# A helical minibinder for a Cephalotus UBN2_3 domain

This site on the UBN2_3 domain-containing protein of Cephalotus follicularis posed a problem of mixed chemistry. Its largely helical surface placed aromatic and aliphatic side chains close to charged ones, so a binder had to cover nonpolar patches without stranding a charge.

Target sequence: MKNYFLWEFAFRMYVMGKELWGIVDGTLAEPEDATSGGYIKWHTQNAKVVSWMLSTVESHIDVNLRPYKTASAMRTYLKEVFFQDNEARQFQLENEIAEFQQGDRSVQEYCSAFMALWQKYSSLVY

Starting binder sequence: MSKKELEEYIKFVEELLKPRKSQLEEFEEIVKNNEKKMKVIKRKWKVYDKLYELYEKLKKELEEMN

The two are predicted to dock like this:
């Protein structure tokens, strides 16, 4: 997965549209045992979100997600794994962005120049 | 820059900022005990802050047109 942030954004919007993001971020907590009200409903909803997640990731990533049982656990794994960067190039571009100043530019010129630099950066990390 | 173009840029930058903030906050929590990865997160926060600075400049420009 070369663009985790783009994938995560699309996935989050889709799941939020189904009103199930709470399964992923943990605000809809897993019931403690099978006798709890909502146990079957929560696990059914979790299975739906897991299915959607597995259908949107690349097959080599799918294999690595299989040991996890919840959408929340799978998302945490993806975030840890894909928090890798092209250290040298990313570091260079991040410094260029951090040092970028408007100077004598108009707001329009500054915005255009900044967004060109941002697009180079985003192609590395997104 | 027309008022309409400026409003479109502001909305575009807003859509870049919203998911980025949430993602960095979550990454920070995940790697909070890893000093090396925390340094990377802090650098990415600097980049986020710069994008936010652009957003604020665009908003000031729009207010000056009104």

All structures and binding outcomes here were computational predictions, and none was measured.

The 66-residue binder presented two helices. Helix 2 ran from the target's F83 past E94, F114 and W118 to V107, while helix 1 touched the target's C111, M115, Y126 and K79, among others. Each candidate was made from and compared with the parent, the best design at that point. Substitutions always refer to the binder, and residues numbered above 66 belong to the target.

## Around target C111 and W118

The first candidate was S22T+L58A. Binder S22 had no steady target contact, and L58 rested on target C111. The pair was expected to hurt binding. No reliable bound arrangement emerged, so neither new side chain could be assigned contacts. Shortening the leucine may have removed useful packing, although this candidate could not separate the two substitutions.

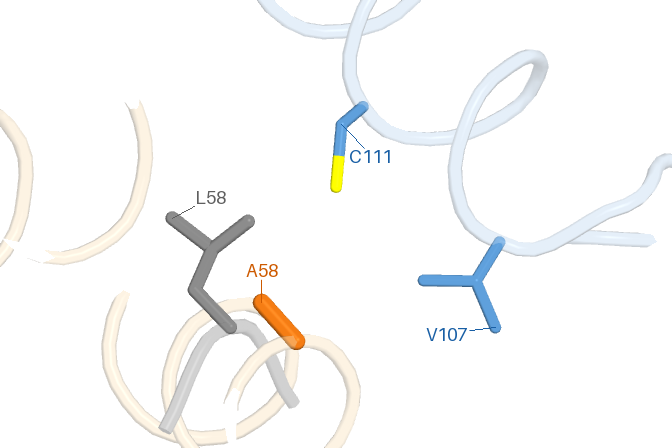
L58A beside target V107 and C111, with the old side chain gray, the new one orange and target residues blue. Here and below, any dashes link polar atoms that lie close in one sampled model; the discussion ignores those that don't recur across predictions.

Y9Q replaced a helix 1 tyrosine that also lay against target C111. This was expected to help, and the candidate became the parent. Glutamine kept the same contact, leaving the gain without a clear explanation. Perhaps a slimmer, flexible side chain fitted there more easily than a ring.

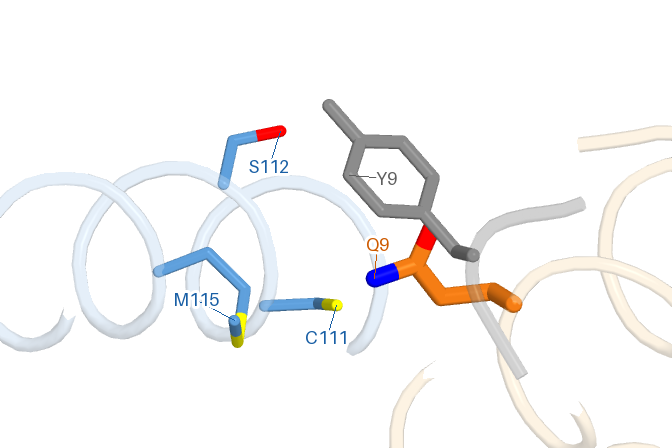
Y9Q with target C111, S112 and M115.

V47A shortened a helix 2 valine nestled among target E94, I97, W118 and Y121. The substitution was expected to hurt. Alanine touched only I97 and W118, and the binder adopted a different pose. In this parent, the valine's methyl groups may have helped fix the helix in place.

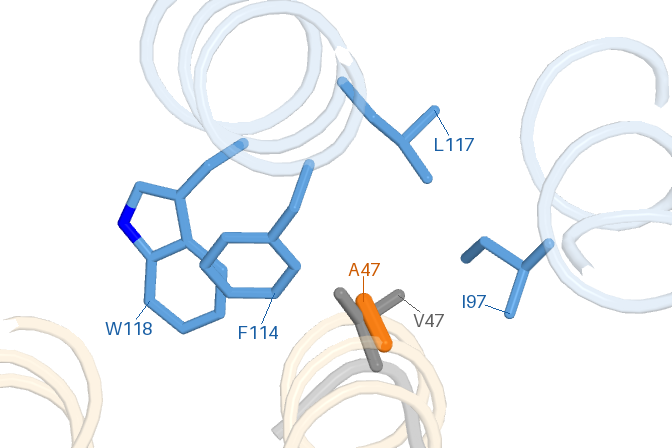
V47A with target I97, F114, L117 and W118, the old binder overlaid on the new pose.

Q9F+Q23I exchanged two binder glutamines, Q9 against target C111 and Q23 against target Y126. Together they were expected to hurt badly. F9 touched C111 and M115, and I23 met the target's F5 and E8, but binder K50 lost target F114 and binder L54 lost C111. The added hydrophobic contacts may have come at the expense of helix 2 packing, with neither substitution singled out as the cause.

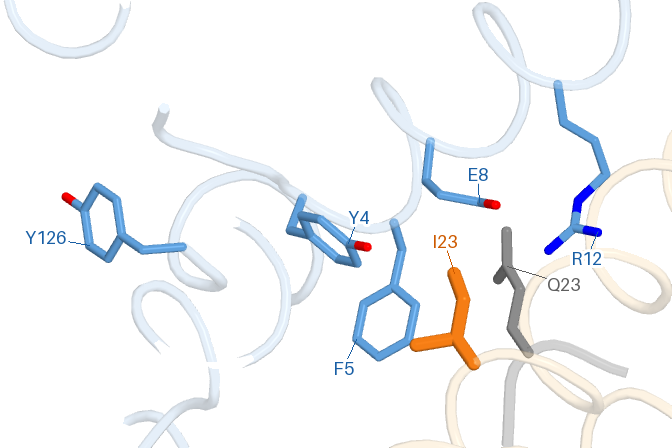
Q23I with target Y4, F5, E8, R12 and Y126.

## The arginines facing target Y126 and E94

R20E+R43E reversed two charges. Binder R20 had lain on target W118 and Y126, while R43 formed salt bridges with D85 and E94 and leaned on F91. A large loss of binding was expected. E20 hydrogen-bonded to Y126, and E43 only grazed E94 and N95. Placing a carboxylate near the target's acids was a plausible penalty, though position 20 could also have contributed.

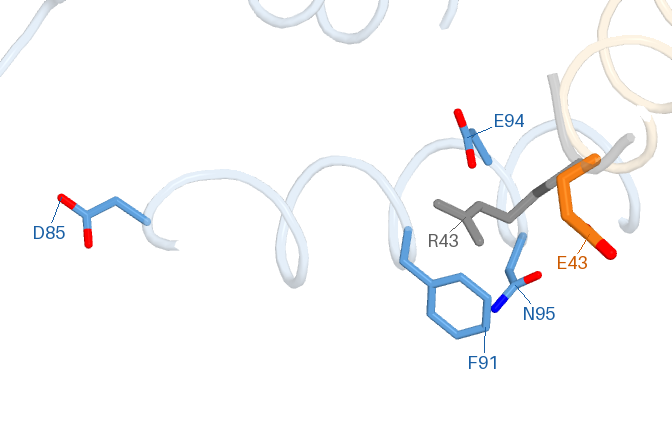
R43E with target D85, F91, E94 and N95.

R20H changed only the arginine that lay on target W118 and Y126. Histidine was expected to hurt. It settled against F114 and W118 in a different pose, without the Y126 contact. Arginine's reach and flat, charged tip probably suited the original aromatic neighbors better.

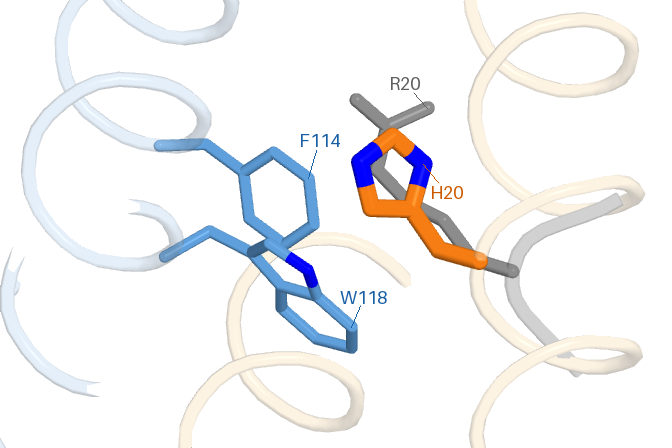
R20H with target F114 and W118, the old binder overlaid on the new pose.

R43N addressed the other arginine, the partner of target D85, F91 and E94. This too was expected to hurt. Asparagine touched L93 instead, and the pose shifted, moving binder Q9 from target C111 to V107 and binder F12 from M115 to C111. A short, neutral amide could not form the salt bridges, which had apparently helped keep the binder aligned.

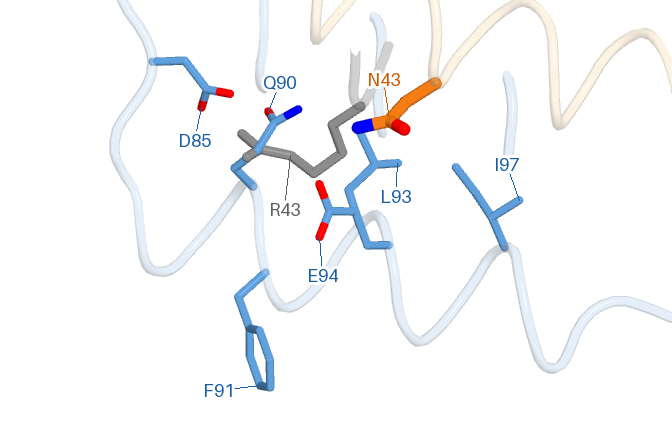
R43N with target D85, Q90, F91, L93, E94 and I97.

## Helix 2 along the hydrophobic face

V47A+K57I combined the shortening of the valine among target E94, I97, W118 and Y121 with replacement of a lysine that hydrogen-bonded to Q102 and lay on Y110. The combination was expected to help, and both substitutions entered the new parent. A47 barely reached its neighbors, while I57 packed against V107 and Y110. On helix 1, the L16 backbone gained a hydrogen bond to target Y126, and R20 left W118, gaining a hydrogen bond to Y121 and contact with V125.

Because V47A alone had been unfavorable in the same parent, K57I evidently made the difference, plausibly by matching a branched hydrocarbon to a nonpolar patch. Whether it needed the alanine was untested.

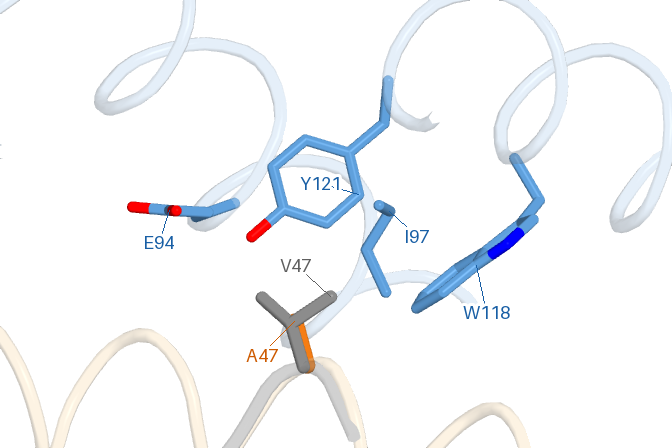
V47A with target E94, I97, W118 and Y121.

L51R put a charge in place of the binder leucine lying on target F114 and W118. It was expected to hurt severely, and the binder could no longer be placed with confidence. Arginine was probably too long, and too costly to strip of water, for this aromatic spot.

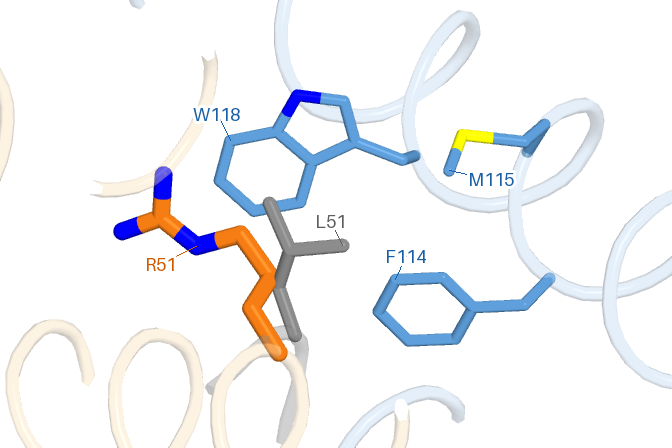
L51R with target F114, M115 and W118.

L51A trimmed the same leucine against target F114 and W118. The expected effect was harmful, though less so than with arginine. Alanine still touched both rings, and binder A47 drew closer to E94 and I97, while the M1 backbone lost a hydrogen bond to target Q108. A methyl group presumably offered suitable chemistry but filled too little space.

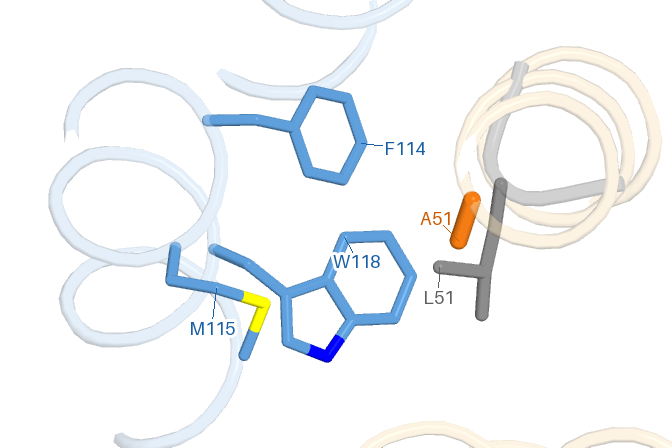
L51A with target F114, M115 and W118.

## The charged rim and the target's C111 patch

I30M altered a helix 1 isoleucine that sat against target T76, K79 and E80. Binding was expected to stay about the same, and the parent was retained. Methionine kept K79 and E80 but not T76, suggesting that exact shape mattered little on this polar surface.

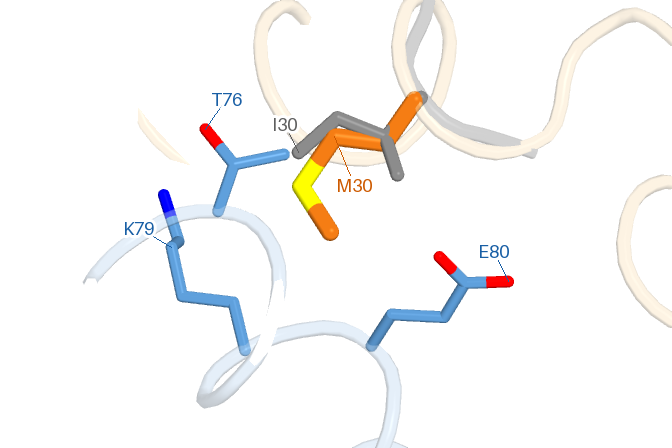
I30M with target T76, K79 and E80.

In R43E+L54W, the outgoing arginine had touched target F91 and formed a salt bridge with E94, and the leucine had contacted Y110, C111, F114 and M115. The pair was expected to hurt greatly. E43 merely brushed F91, E94 and N95. W54 reached V107 but gave up M115, while binder I57 lost V107 and K50 lost A98. Charge repulsion, crowding by the indole, or both could have been responsible.

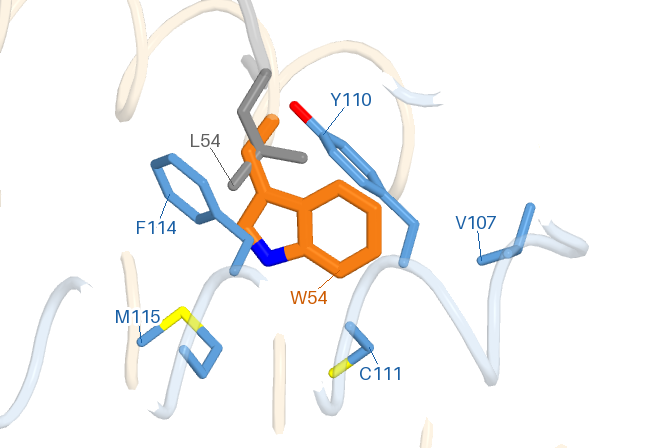
L54W with target V107, Y110, C111, F114 and M115.

L58A was then tried alone, removing the leucine that rested on target C111. It was expected to hurt substantially. Alanine scarcely reached V107 or C111, and the binder's L16 backbone lost its hydrogen bond to Y126. The leucine seemed to hold this end of helix 2 in place, which could also account for the earlier S22T+L58A result.

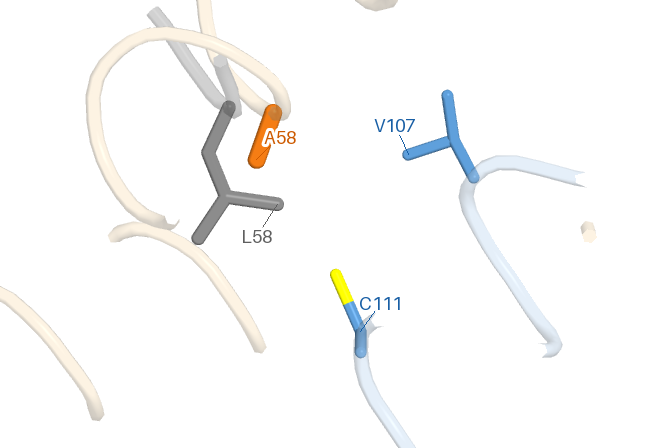
L58A with target V107 and C111.

I30Y+R43K replaced the isoleucine against target T76, K79 and E80 and the arginine engaging F91 and E94. Weaker binding was expected. Y30 lay on K79 and F83, while K43 still touched F91 and E94 but traded the salt bridge for a hydrogen bond to N95. Binder L16 and R20 also lost their hold on Y126. Positive charge alone might not have been enough at position 43, but the bulky tyrosine was an equally untested cause.

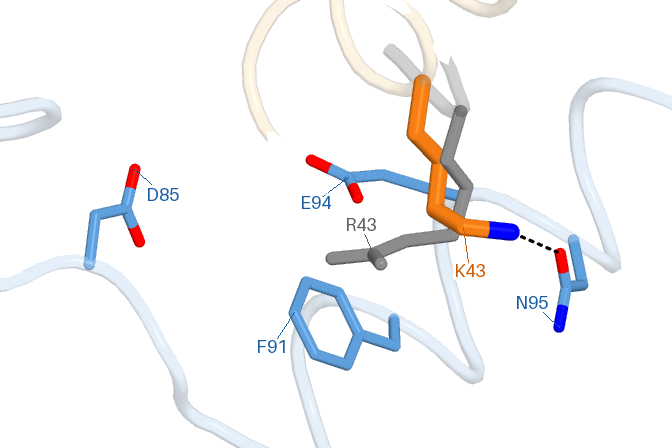
R43K with target D85, F91, E94 and N95.

I30N introduced a small amide where the isoleucine met target T76, K79 and E80. It was expected neither to help nor to hurt appreciably, so the parent stood. Asparagine made no steady contact. The salt bridges from binder E26 to K79 and binder K37 to E80 disappeared, and binder K44 gained one with E87. This rim appeared able to rearrange at little cost.

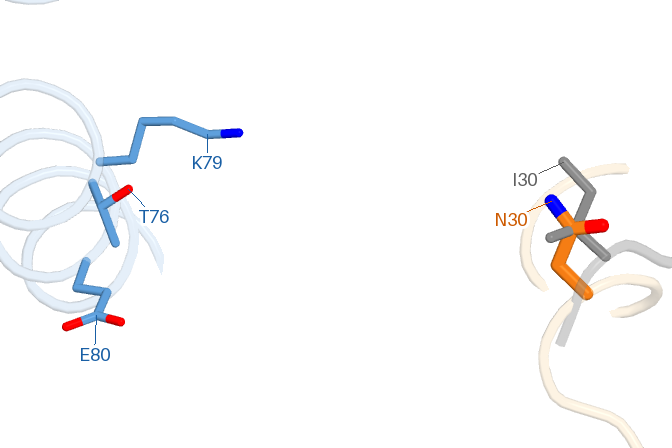
I30N with target T76, K79 and E80.

## The flanks of target F114 and W118

K50L+L51Y changed adjacent helix 2 residues. The lysine had packed along target I97, A98 and F114 and hydrogen-bonded to the F100 backbone, and the leucine had lain on F114 and W118. This candidate was expected to hurt heavily, and it yielded no trustworthy pose. Leucine could not supply the lysine's hydrogen bond, and tyrosine may have crowded the target's rings, but their effects were not separable.

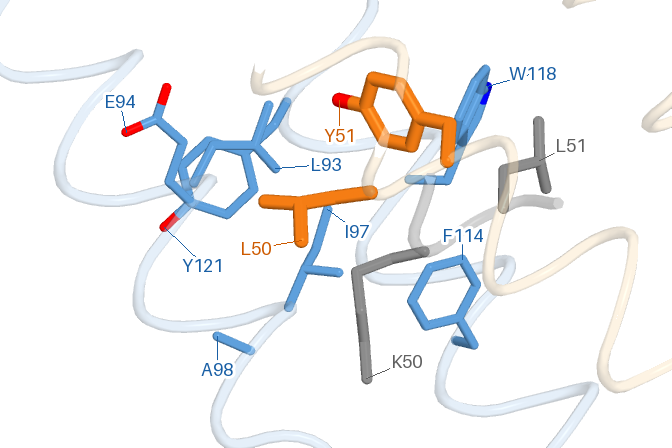
K50L+L51Y with target L93, E94, I97, A98, F114, W118 and Y121.

L16K+E61T replaced a leucine whose backbone hydrogen-bonded to target Y126 and a glutamate that touched V107. Little change in binding was expected, and the parent was kept. K16 preserved the hydrogen bond and also lay against Y126, whereas T61 hardly touched V107. A backbone contact could plausibly survive a change of side chain, although small opposing effects might have canceled.

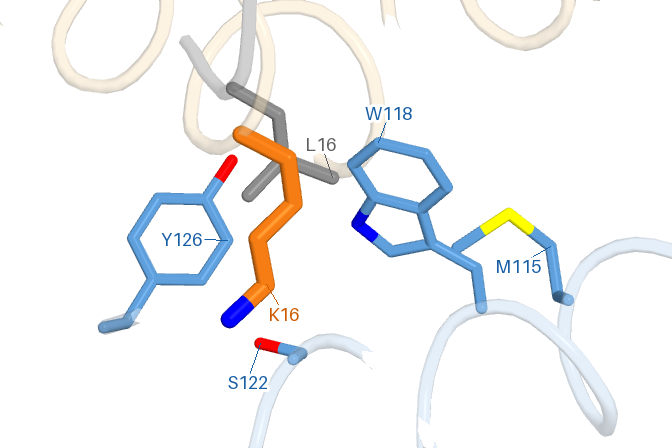
L16K with target M115, W118, S122 and Y126.

## The resulting interface

The best design overall was Y9Q+V47A+K57I. It was expected to bind far better than the starting design, and its interface was predicted with confidence.

Final binder sequence: MSKKELEEQIKFVEELLKPRKSQLEEFEEIVKNNEKKMKVIKRKWKAYDKLYELYEILKKELEEMN

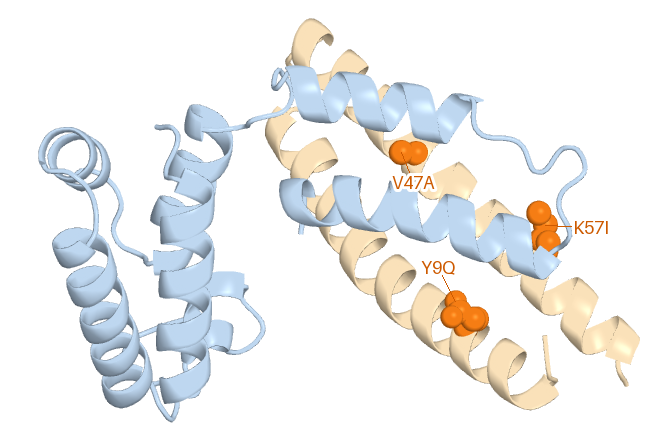
The final complex, with the target pale blue, the binder pale orange and side chains that differ from the start as orange spheres.

The predictions favored medium-sized aliphatic side chains along helix 2: L51 on target F114 and W118, L58 on C111, and I57 on V107 and Y110. Binder L54 and K50 completed this face, the lysine also bonding to the target's F100 backbone, though both were changed only in pairs. Alanine at 47 was favorable only in combination with I57.

Among polar residues, the predictions preferred R43 against target F91 and E94, R20 near Y121, V125 and Y126, and glutamine over tyrosine at position 9 beside C111. Position 30 accepted methionine or asparagine, and positions 16 and 61 tolerated a joint change.

The clearest things to avoid were alanine at 51 or 58, arginine at 51, histidine at 20 and asparagine at 43. Glutamate at 43 and new aromatic rings at 9, 30, 51 or 54 were also suspect, but appeared only in paired substitutions. Overall, the predictions favored a snug aliphatic fit on the target's hydrophobic face, flanked by long, positively charged side chains.